# Sequence Changes in an Antibody Fv Against Beta-Hydroxyacyl-ACP Dehydratase

The target was beta-hydroxyacyl-ACP dehydratase from Betaproteobacteria.

Target sequence: MTRISFTFEADHPAFAGHFPGRPIVPGVQLLDRVEKIAEFECGPCELKVAKFLSPAGPGELLDLEYSVEDGLLSFEIRCGDRRIATGRFSSRTS

Starting antibody Fv, each chain numbered sequentially from its first residue: VH: QVQLVQSGAELKKPGSSVKVSCKASGYTSTDYNINWVKQAPGQGLEWIGRIVFRNGATHYNQDFKDKATLTVDKSTNTAYMELSSLRSEDTAVYYCARATVQKLSDWGQGTLVTVSS VL: DIQMTQSPSTLSASVGDRVTITCKASENIETLLSWYQQKPGKAPKLLIYGASKLETGVPSRFSGSGSGTDFTLTISSLQPDDFATYYCGQYWSKDFTFGQGTKVEVK

Every structure described here, and every effect on binding, is a computational prediction and not a laboratory measurement.

## Heavy D31E with light T31S

The first design combined heavy D31E (CDR-H1) with light T31S (CDR-L1) and was predicted to leave binding about unchanged, so the starting baseline was kept. Heavy Asp31 lay against target Val68 and Glu69 and hydrogen-bonded to the backbone of Asp70 and Gly71. Glu31 kept the bond to Asp70 but not the one to Gly71. Light Thr31 lost its hydrogen bond to the backbone of Ser5 when shortened to serine. Retention of the acid at heavy 31 may explain the small effect.

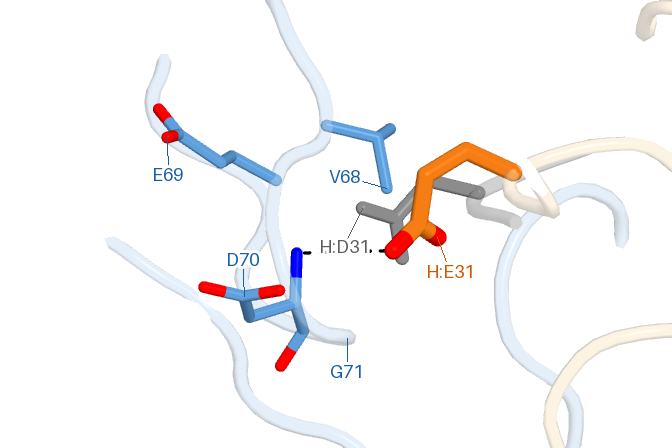
Heavy D31E near target Val68, Glu69, Asp70 and Gly71, with the old side chain in gray, the new one in orange and target residues in blue. Each close-up shows one of several predicted models, with close polar atoms joined by dashes; the text goes by what most predictions agree on, which may be fewer bonds.

## Heavy N33D

The mutation N33D, in CDR-H1, was predicted to diminish binding severely, and the baseline stayed in place. The side chain of heavy Asn33 had hydrogen-bonded to the backbone of target Phe40. Asp33 could not be placed reliably, so its contacts are unknown. A likely reason is the new negative charge, introduced beside a helix that carries Glu39 and Glu41.

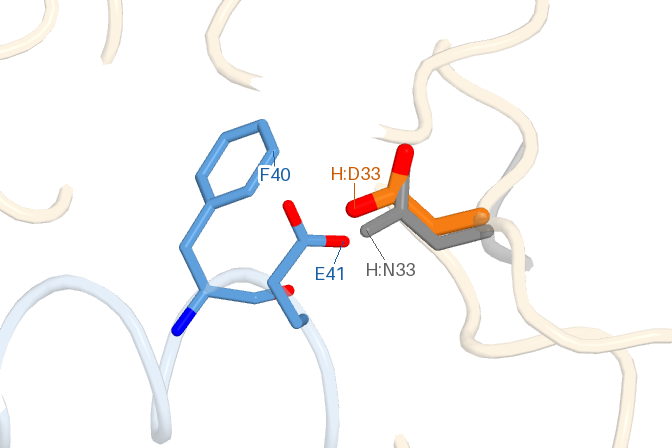
Heavy N33D, laid onto the earlier design's pose, near target Phe40 and Glu41.

## Heavy V101Y

In CDR-H3, V101Y was computed to be favorable and became the new baseline. Heavy Val101 had touched target Thr2 and Ile4. Tyr101 instead reached Met1, Thr2, Tyr66 and Ser67, and its own backbone hydrogen-bonded to Glu41. Light Trp92 lost its contact with Lys36 in the same model. The larger aromatic side chain probably helped by covering more of the target's strand surface.

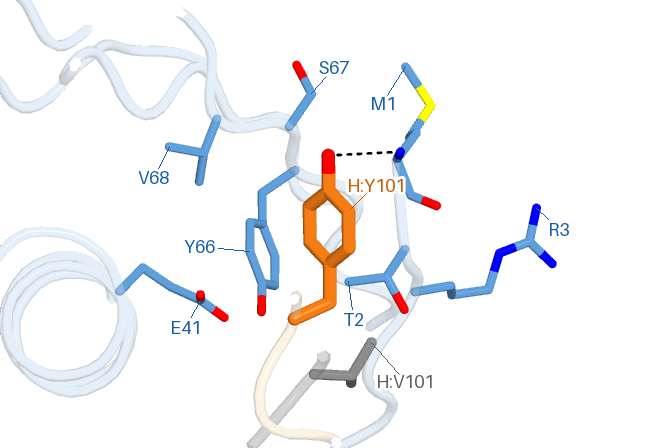
Heavy V101Y near target Met1, Thr2, Arg3, Glu41, Tyr66, Ser67 and Val68.

## Light E30D with light K94R

This design paired two light-chain mutations, E30D in CDR-L1 and K94R in CDR-L3. Binding was predicted to be about the same, and neither was carried forward. Asp30 preserved both the contact with target Phe6 and the salt bridge to Arg33 made by Glu30, while Arg94 preserved the salt bridge of Lys94 to Glu39. Each replacement kept the original charge, which plausibly accounts for the similar result.

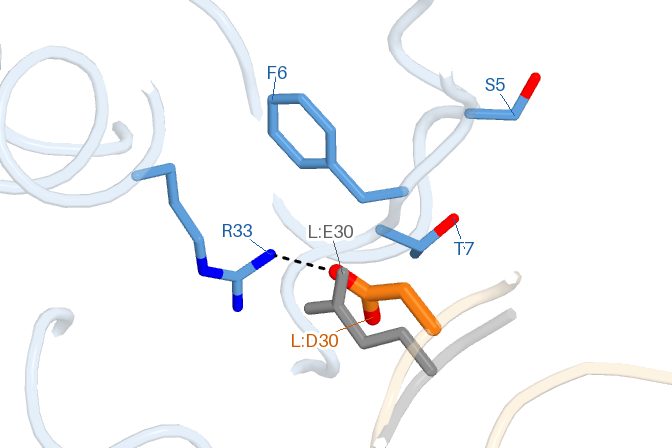
Light E30D near target Ser5, Phe6, Thr7 and Arg33.

## Heavy L104I

L104I, near the end of CDR-H3, was predicted to boost binding and was adopted into the baseline. Neither Leu104 nor Ile104 made a steady contact with the target. Around them, heavy Tyr101 moved away from target Thr2, Tyr66 and Ser67 and towards Ile4 and Ile37, and heavy Asn33 came against Phe40. The two side chains are equally greasy and differ only in shape, so the gain may have come through the loop, though the contacts do not settle this.

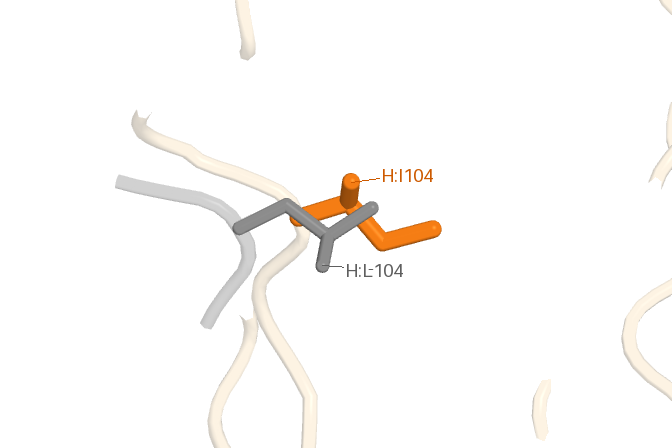
Heavy L104I, with no target residue close enough to be drawn.

## Heavy V52Y with heavy T100Q

Heavy V52Y (CDR-H2) and T100Q (CDR-H3) were introduced together. The pair was computed to be favorable, and both entered the baseline. Val52 had touched only target Cys42. Tyr52 lay against Phe40, Glu41, Cys42 and Gly43, and its side chain hydrogen-bonded to the backbone of Glu39 and Phe40. Residue 100 merely grazed the target before and after. The broad new contact of Tyr52 is the more visible change, but this design alone cannot divide the credit.

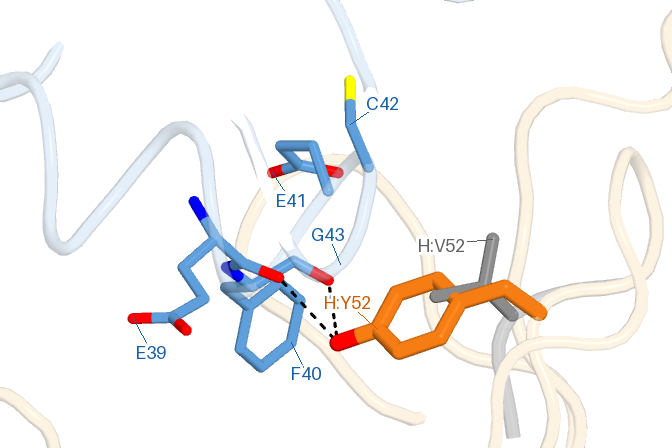
Heavy V52Y near target Glu39, Phe40, Glu41, Cys42 and Gly43.

## Heavy Q102G with light W92M

Heavy Q102G and light W92M, both in third CDR loops, were together predicted to diminish binding, and the baseline was retained. The side chain of Gln102 had touched target Ile4, Ile37 and Phe40 and hydrogen-bonded to Glu41. Gly102 kept only its backbone hydrogen bond to Glu41. Light Trp92 had rested on Lys36 and bonded to it through its own backbone, whereas Met92 only skimmed it. Loss of side-chain contact at either position could have contributed.

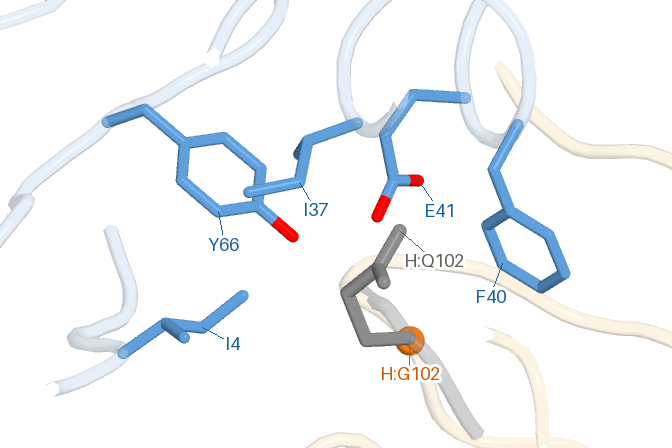
Heavy Q102G near target Ile4, Ile37, Phe40, Glu41 and Tyr66.

## Heavy Q100Y

For Q100Y, in CDR-H3, binding was predicted to be roughly level with the baseline, which did not change. Both Gln100 and Tyr100 sat at the margin, just brushing target Glu41. Nearby, heavy Tyr101 gained contact with Val68, while light Lys94 rested less closely on Glu39. With so little contact at residue 100, its side chain probably mattered little.

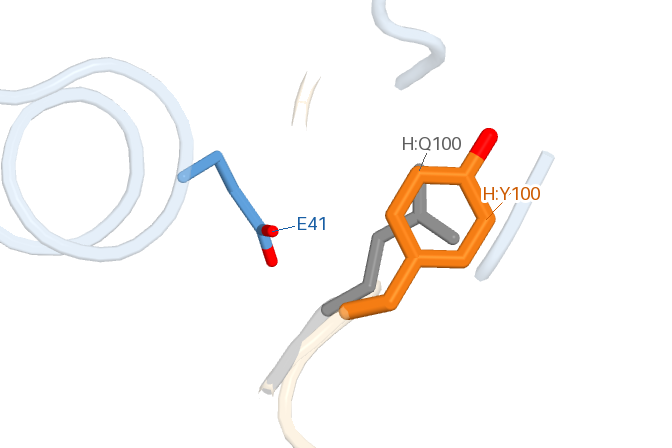
Heavy Q100Y near target Glu41.

## Heavy D31Y with heavy K103M

The combination of D31Y (CDR-H1) and K103M (CDR-H3), both heavy, was computed to be strongly unfavorable and was not kept. Tyr31 still touched target Val68, Glu69, Asp70 and Gly71, but Asp31's hydrogen bonds to the backbone of Asp70 and Gly71 gave way to one with Asp70. Heavy Arg54 also lost its packing against Asp70. Lys103 had only grazed Phe40, and Met103 did little more. The contacts do not explain so large a drop, nor show which mutation caused it.

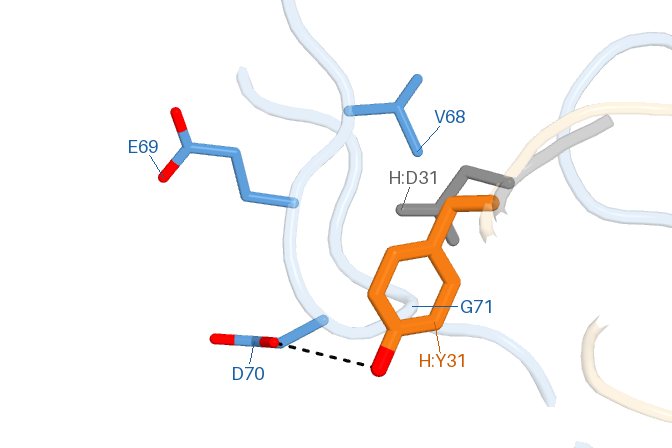
Heavy D31Y near target Val68, Glu69, Asp70 and Gly71.

## Heavy Y52R with light F96Y

Heavy Y52R (CDR-H2) was joined by light F96Y (CDR-L3). The design was predicted to diminish binding severely, leaving the baseline with Tyr52 and Phe96. Neither new side chain could be positioned with confidence. Light Phe96 had no steady target contact to lose, whereas heavy Tyr52 had covered target Phe40 through Gly43. Loss of that aromatic contact may have contributed, but the two mutations were not separated.

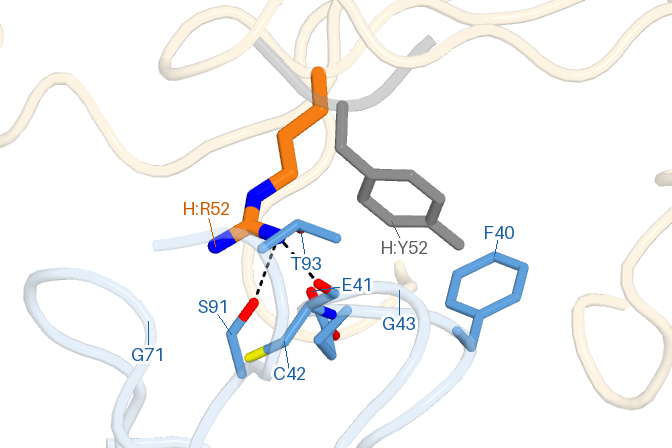
Heavy Y52R near target Phe40, Glu41, Cys42, Gly43, Gly71, Ser91 and Thr93.

## Heavy Y52H

With Y52H alone, binding was predicted to be about unchanged, and Tyr52 remained in the baseline. His52 touched only target Cys42 and Gly43, and its side chain hydrogen-bonded to the backbone of Gly43 in place of Glu39 and Phe40. Histidine is also aromatic and polar, which may be why it substituted adequately despite a smaller footprint.

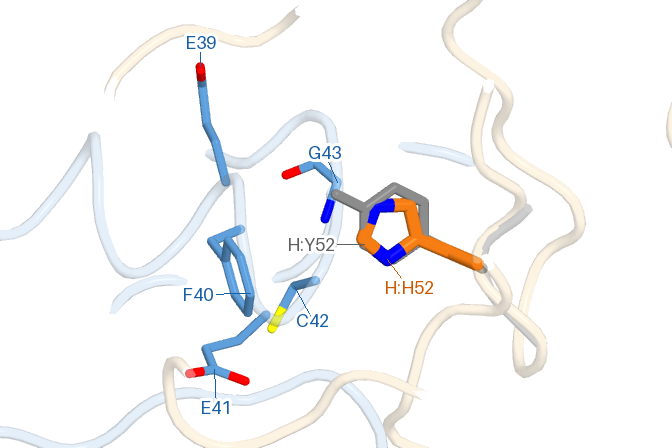
Heavy Y52H near target Glu39, Phe40, Glu41, Cys42 and Gly43.

## Heavy N55Y

N55Y, also in CDR-H2, was computed to be neither clearly favorable nor unfavorable, so it was not carried forward. The side chain of Asn55 had hydrogen-bonded to the backbone of target Arg92. Tyr55 gave up that bond and lay against Ser91 and Thr93. The lost polar contact and the gained surface contact may have roughly offset each other.

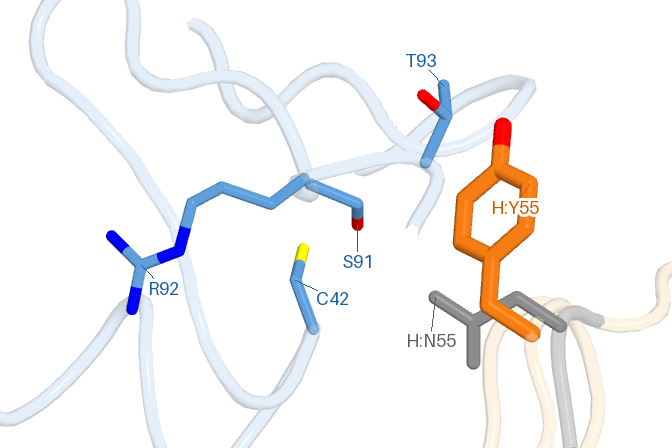
Heavy N55Y near target Cys42, Ser91, Arg92 and Thr93.

## Heavy N33D with light F96G

Heavy N33D was made again, now in the improved baseline and alongside light F96G. Binding was predicted to fall severely, and the baseline was unchanged. Asp33 lost the hydrogen bond to the backbone of target Phe40 and only skimmed Phe40 and Glu41. Heavy Tyr52 and Ala99 also lost contact with Phe40. Negative charge beside Glu41 is again a plausible cause, since N33D had been similarly harmful by itself; any effect of F96G remains hidden.

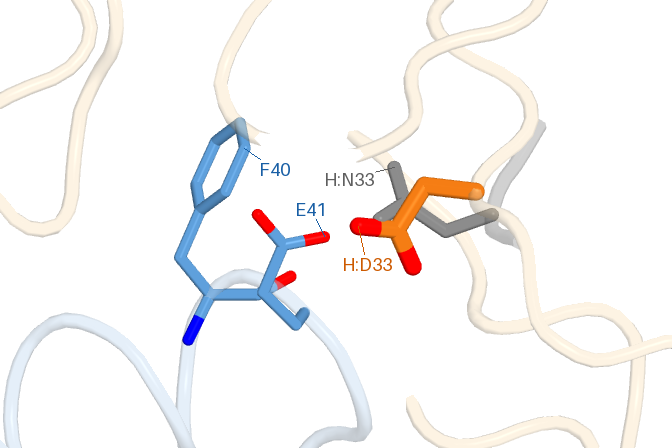
Heavy N33D near target Phe40 and Glu41.

## Heavy D31P with heavy Y101F

Heavy D31P (CDR-H1) and Y101F (CDR-H3) were together predicted to diminish binding, and neither was retained. Pro31 touched only target Val68, without Asp31's hydrogen bonds to the backbone of Asp70 and Gly71. Phe101 kept its backbone hydrogen bond to Glu41 but lost the side-chain contacts with Met1, Thr2, Tyr66 and Ser67, and the hydrogen bond to the backbone of Val68. Both replacements removed polar groups, which may have contributed, in proportions that cannot be assigned.

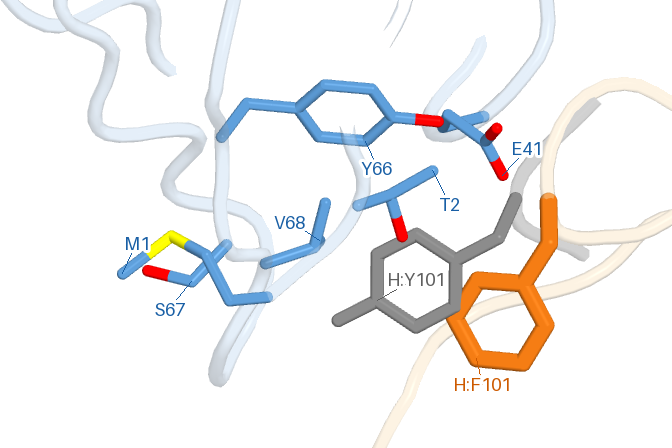
Heavy Y101F near target Met1, Thr2, Glu41, Tyr66, Ser67 and Val68.

## Heavy Q102E

Q102E, in CDR-H3, was computed to be strongly unfavorable, and the baseline kept Gln102. Glu102 touched only target Ile4. It lost contact with Ile37 and Phe40, along with both the backbone and side-chain hydrogen bonds to Glu41. Repulsion between two acidic side chains is the likely reason.

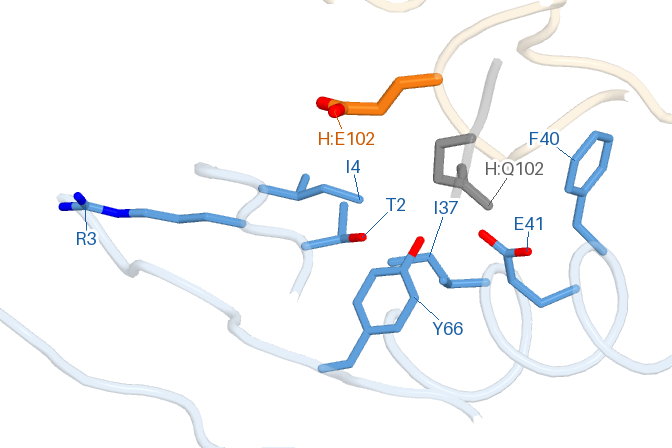
Heavy Q102E near target Thr2, Arg3, Ile4, Ile37, Phe40, Glu41 and Tyr66.

## Heavy Q102N with light E30L

Heavy Q102N and light E30L were predicted to boost binding as a pair, and both joined the baseline. Asn102 still touched target Ile4 and kept its backbone hydrogen bond to Glu41, though it lost Gln102's other contacts. Leu30 exchanged Glu30's salt bridge with Arg33 for nonpolar contact with the same residue. Heavy Ile104 now reached Phe40. Asn102 stayed uncharged, which fits its tolerance, but the contacts do not show where the gain arose.

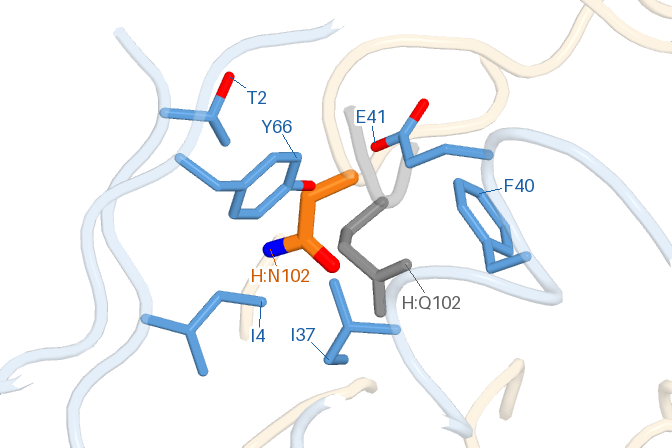
Heavy Q102N near target Thr2, Ile4, Ile37, Phe40, Glu41 and Tyr66.

## Heavy Y52N

Y52N, in CDR-H2, was predicted to diminish binding severely, and Tyr52 was kept. Asn52 made one side-chain hydrogen bond to the backbone of target Glu41, but the broad contact with Phe40 through Gly43 vanished. Heavy Ala99 and Ile104 also came away from Phe40. The small, non-aromatic side chain probably could not fill the space that Tyr52 had occupied.

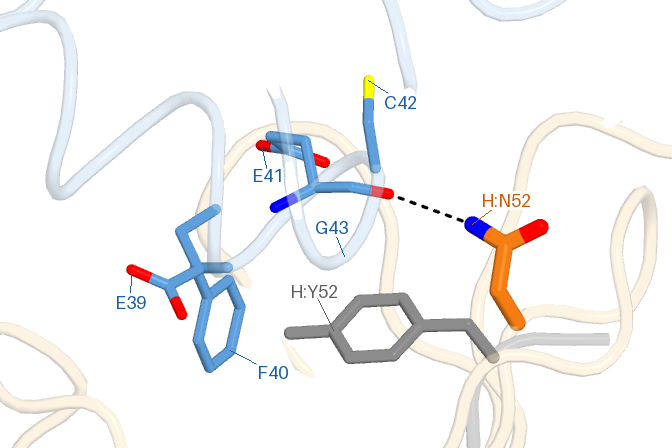
Heavy Y52N near target Glu39, Phe40, Glu41, Cys42 and Gly43.

## Heavy K103W

K103W, in CDR-H3, was computed to be strongly unfavorable and was left out of the baseline. Lys103 had only grazed target Phe40, and Trp103 could not be placed reliably. Loss of the positive charge or the added bulk may be responsible, but the contacts do not decide between them.

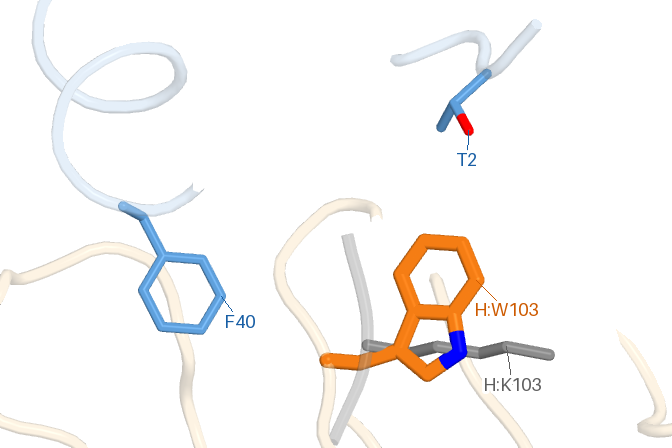
Heavy K103W near target Thr2 and Phe40.

## The final design

The overall best design carried heavy V52Y, T100Q, V101Y, Q102N and L104I, with light E30L. Relative to the start, its binding was predicted to be far stronger.

Final design, heavy and light chains: VH: QVQLVQSGAELKKPGSSVKVSCKASGYTSTDYNINWVKQAPGQGLEWIGRIYFRNGATHYNQDFKDKATLTVDKSTNTAYMELSSLRSEDTAVYYCARAQYNKISDWGQGTLVTVSS VL: DIQMTQSPSTLSASVGDRVTITCKASENILTLLSWYQQKPGKAPKLLIYGASKLETGVPSRFSGSGSGTDFTLTISSLQPDDFATYYCGQYWSKDFTFGQGTKVEVK

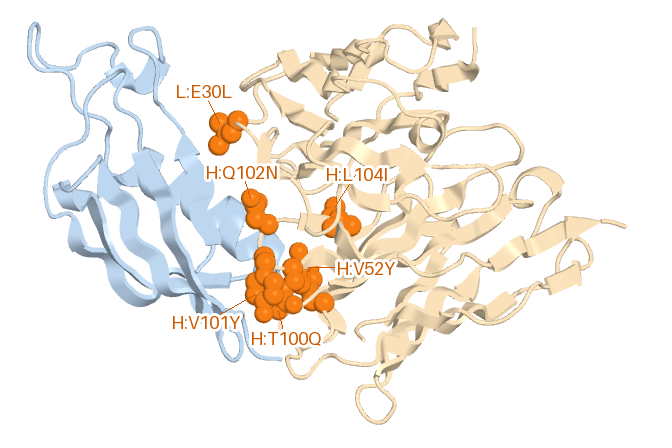
The whole final complex, with the target in pale blue, the binder in pale orange and the side chains that differ from the start as orange spheres.

## What this target wants from a binder

The predictions favored a heavy-chain surface built around target Phe40 and Glu41. At heavy 33 they favored neutral Asn, whose side chain bonds to the backbone of Phe40; Asp was strongly disfavored. Heavy 52 suited an aromatic, polar residue: Tyr and His ranked alike, while Asn was much worse. Arg also fared badly there, but only alongside light F96Y.

In CDR-H3, Tyr was favored over Val at 101, and Ile over Leu at 104, although contacts did not explain the latter. Position 102 needed to avoid the negative charge of Glu near Glu41. Asn was acceptable there, though its gain was shared with light E30L, and Gly's loss with light W92M. Lys103 was best left alone: Trp was strongly unfavorable, and Met was part of another poor pair.

Keeping an acid at heavy 31 was the safer choice near Asp70 and Gly71, since Glu was tolerated, while Tyr and Pro appeared only in unfavorable pairs. Heavy 55 and 100 tolerated change. On the light chain, a basic residue at 94 suited target Glu39, and position 30 accepted either an acid or Leu beside Arg33. Above all, the predictions advise against adding negative charge near Glu41 or giving up the aromatic contact at heavy 52.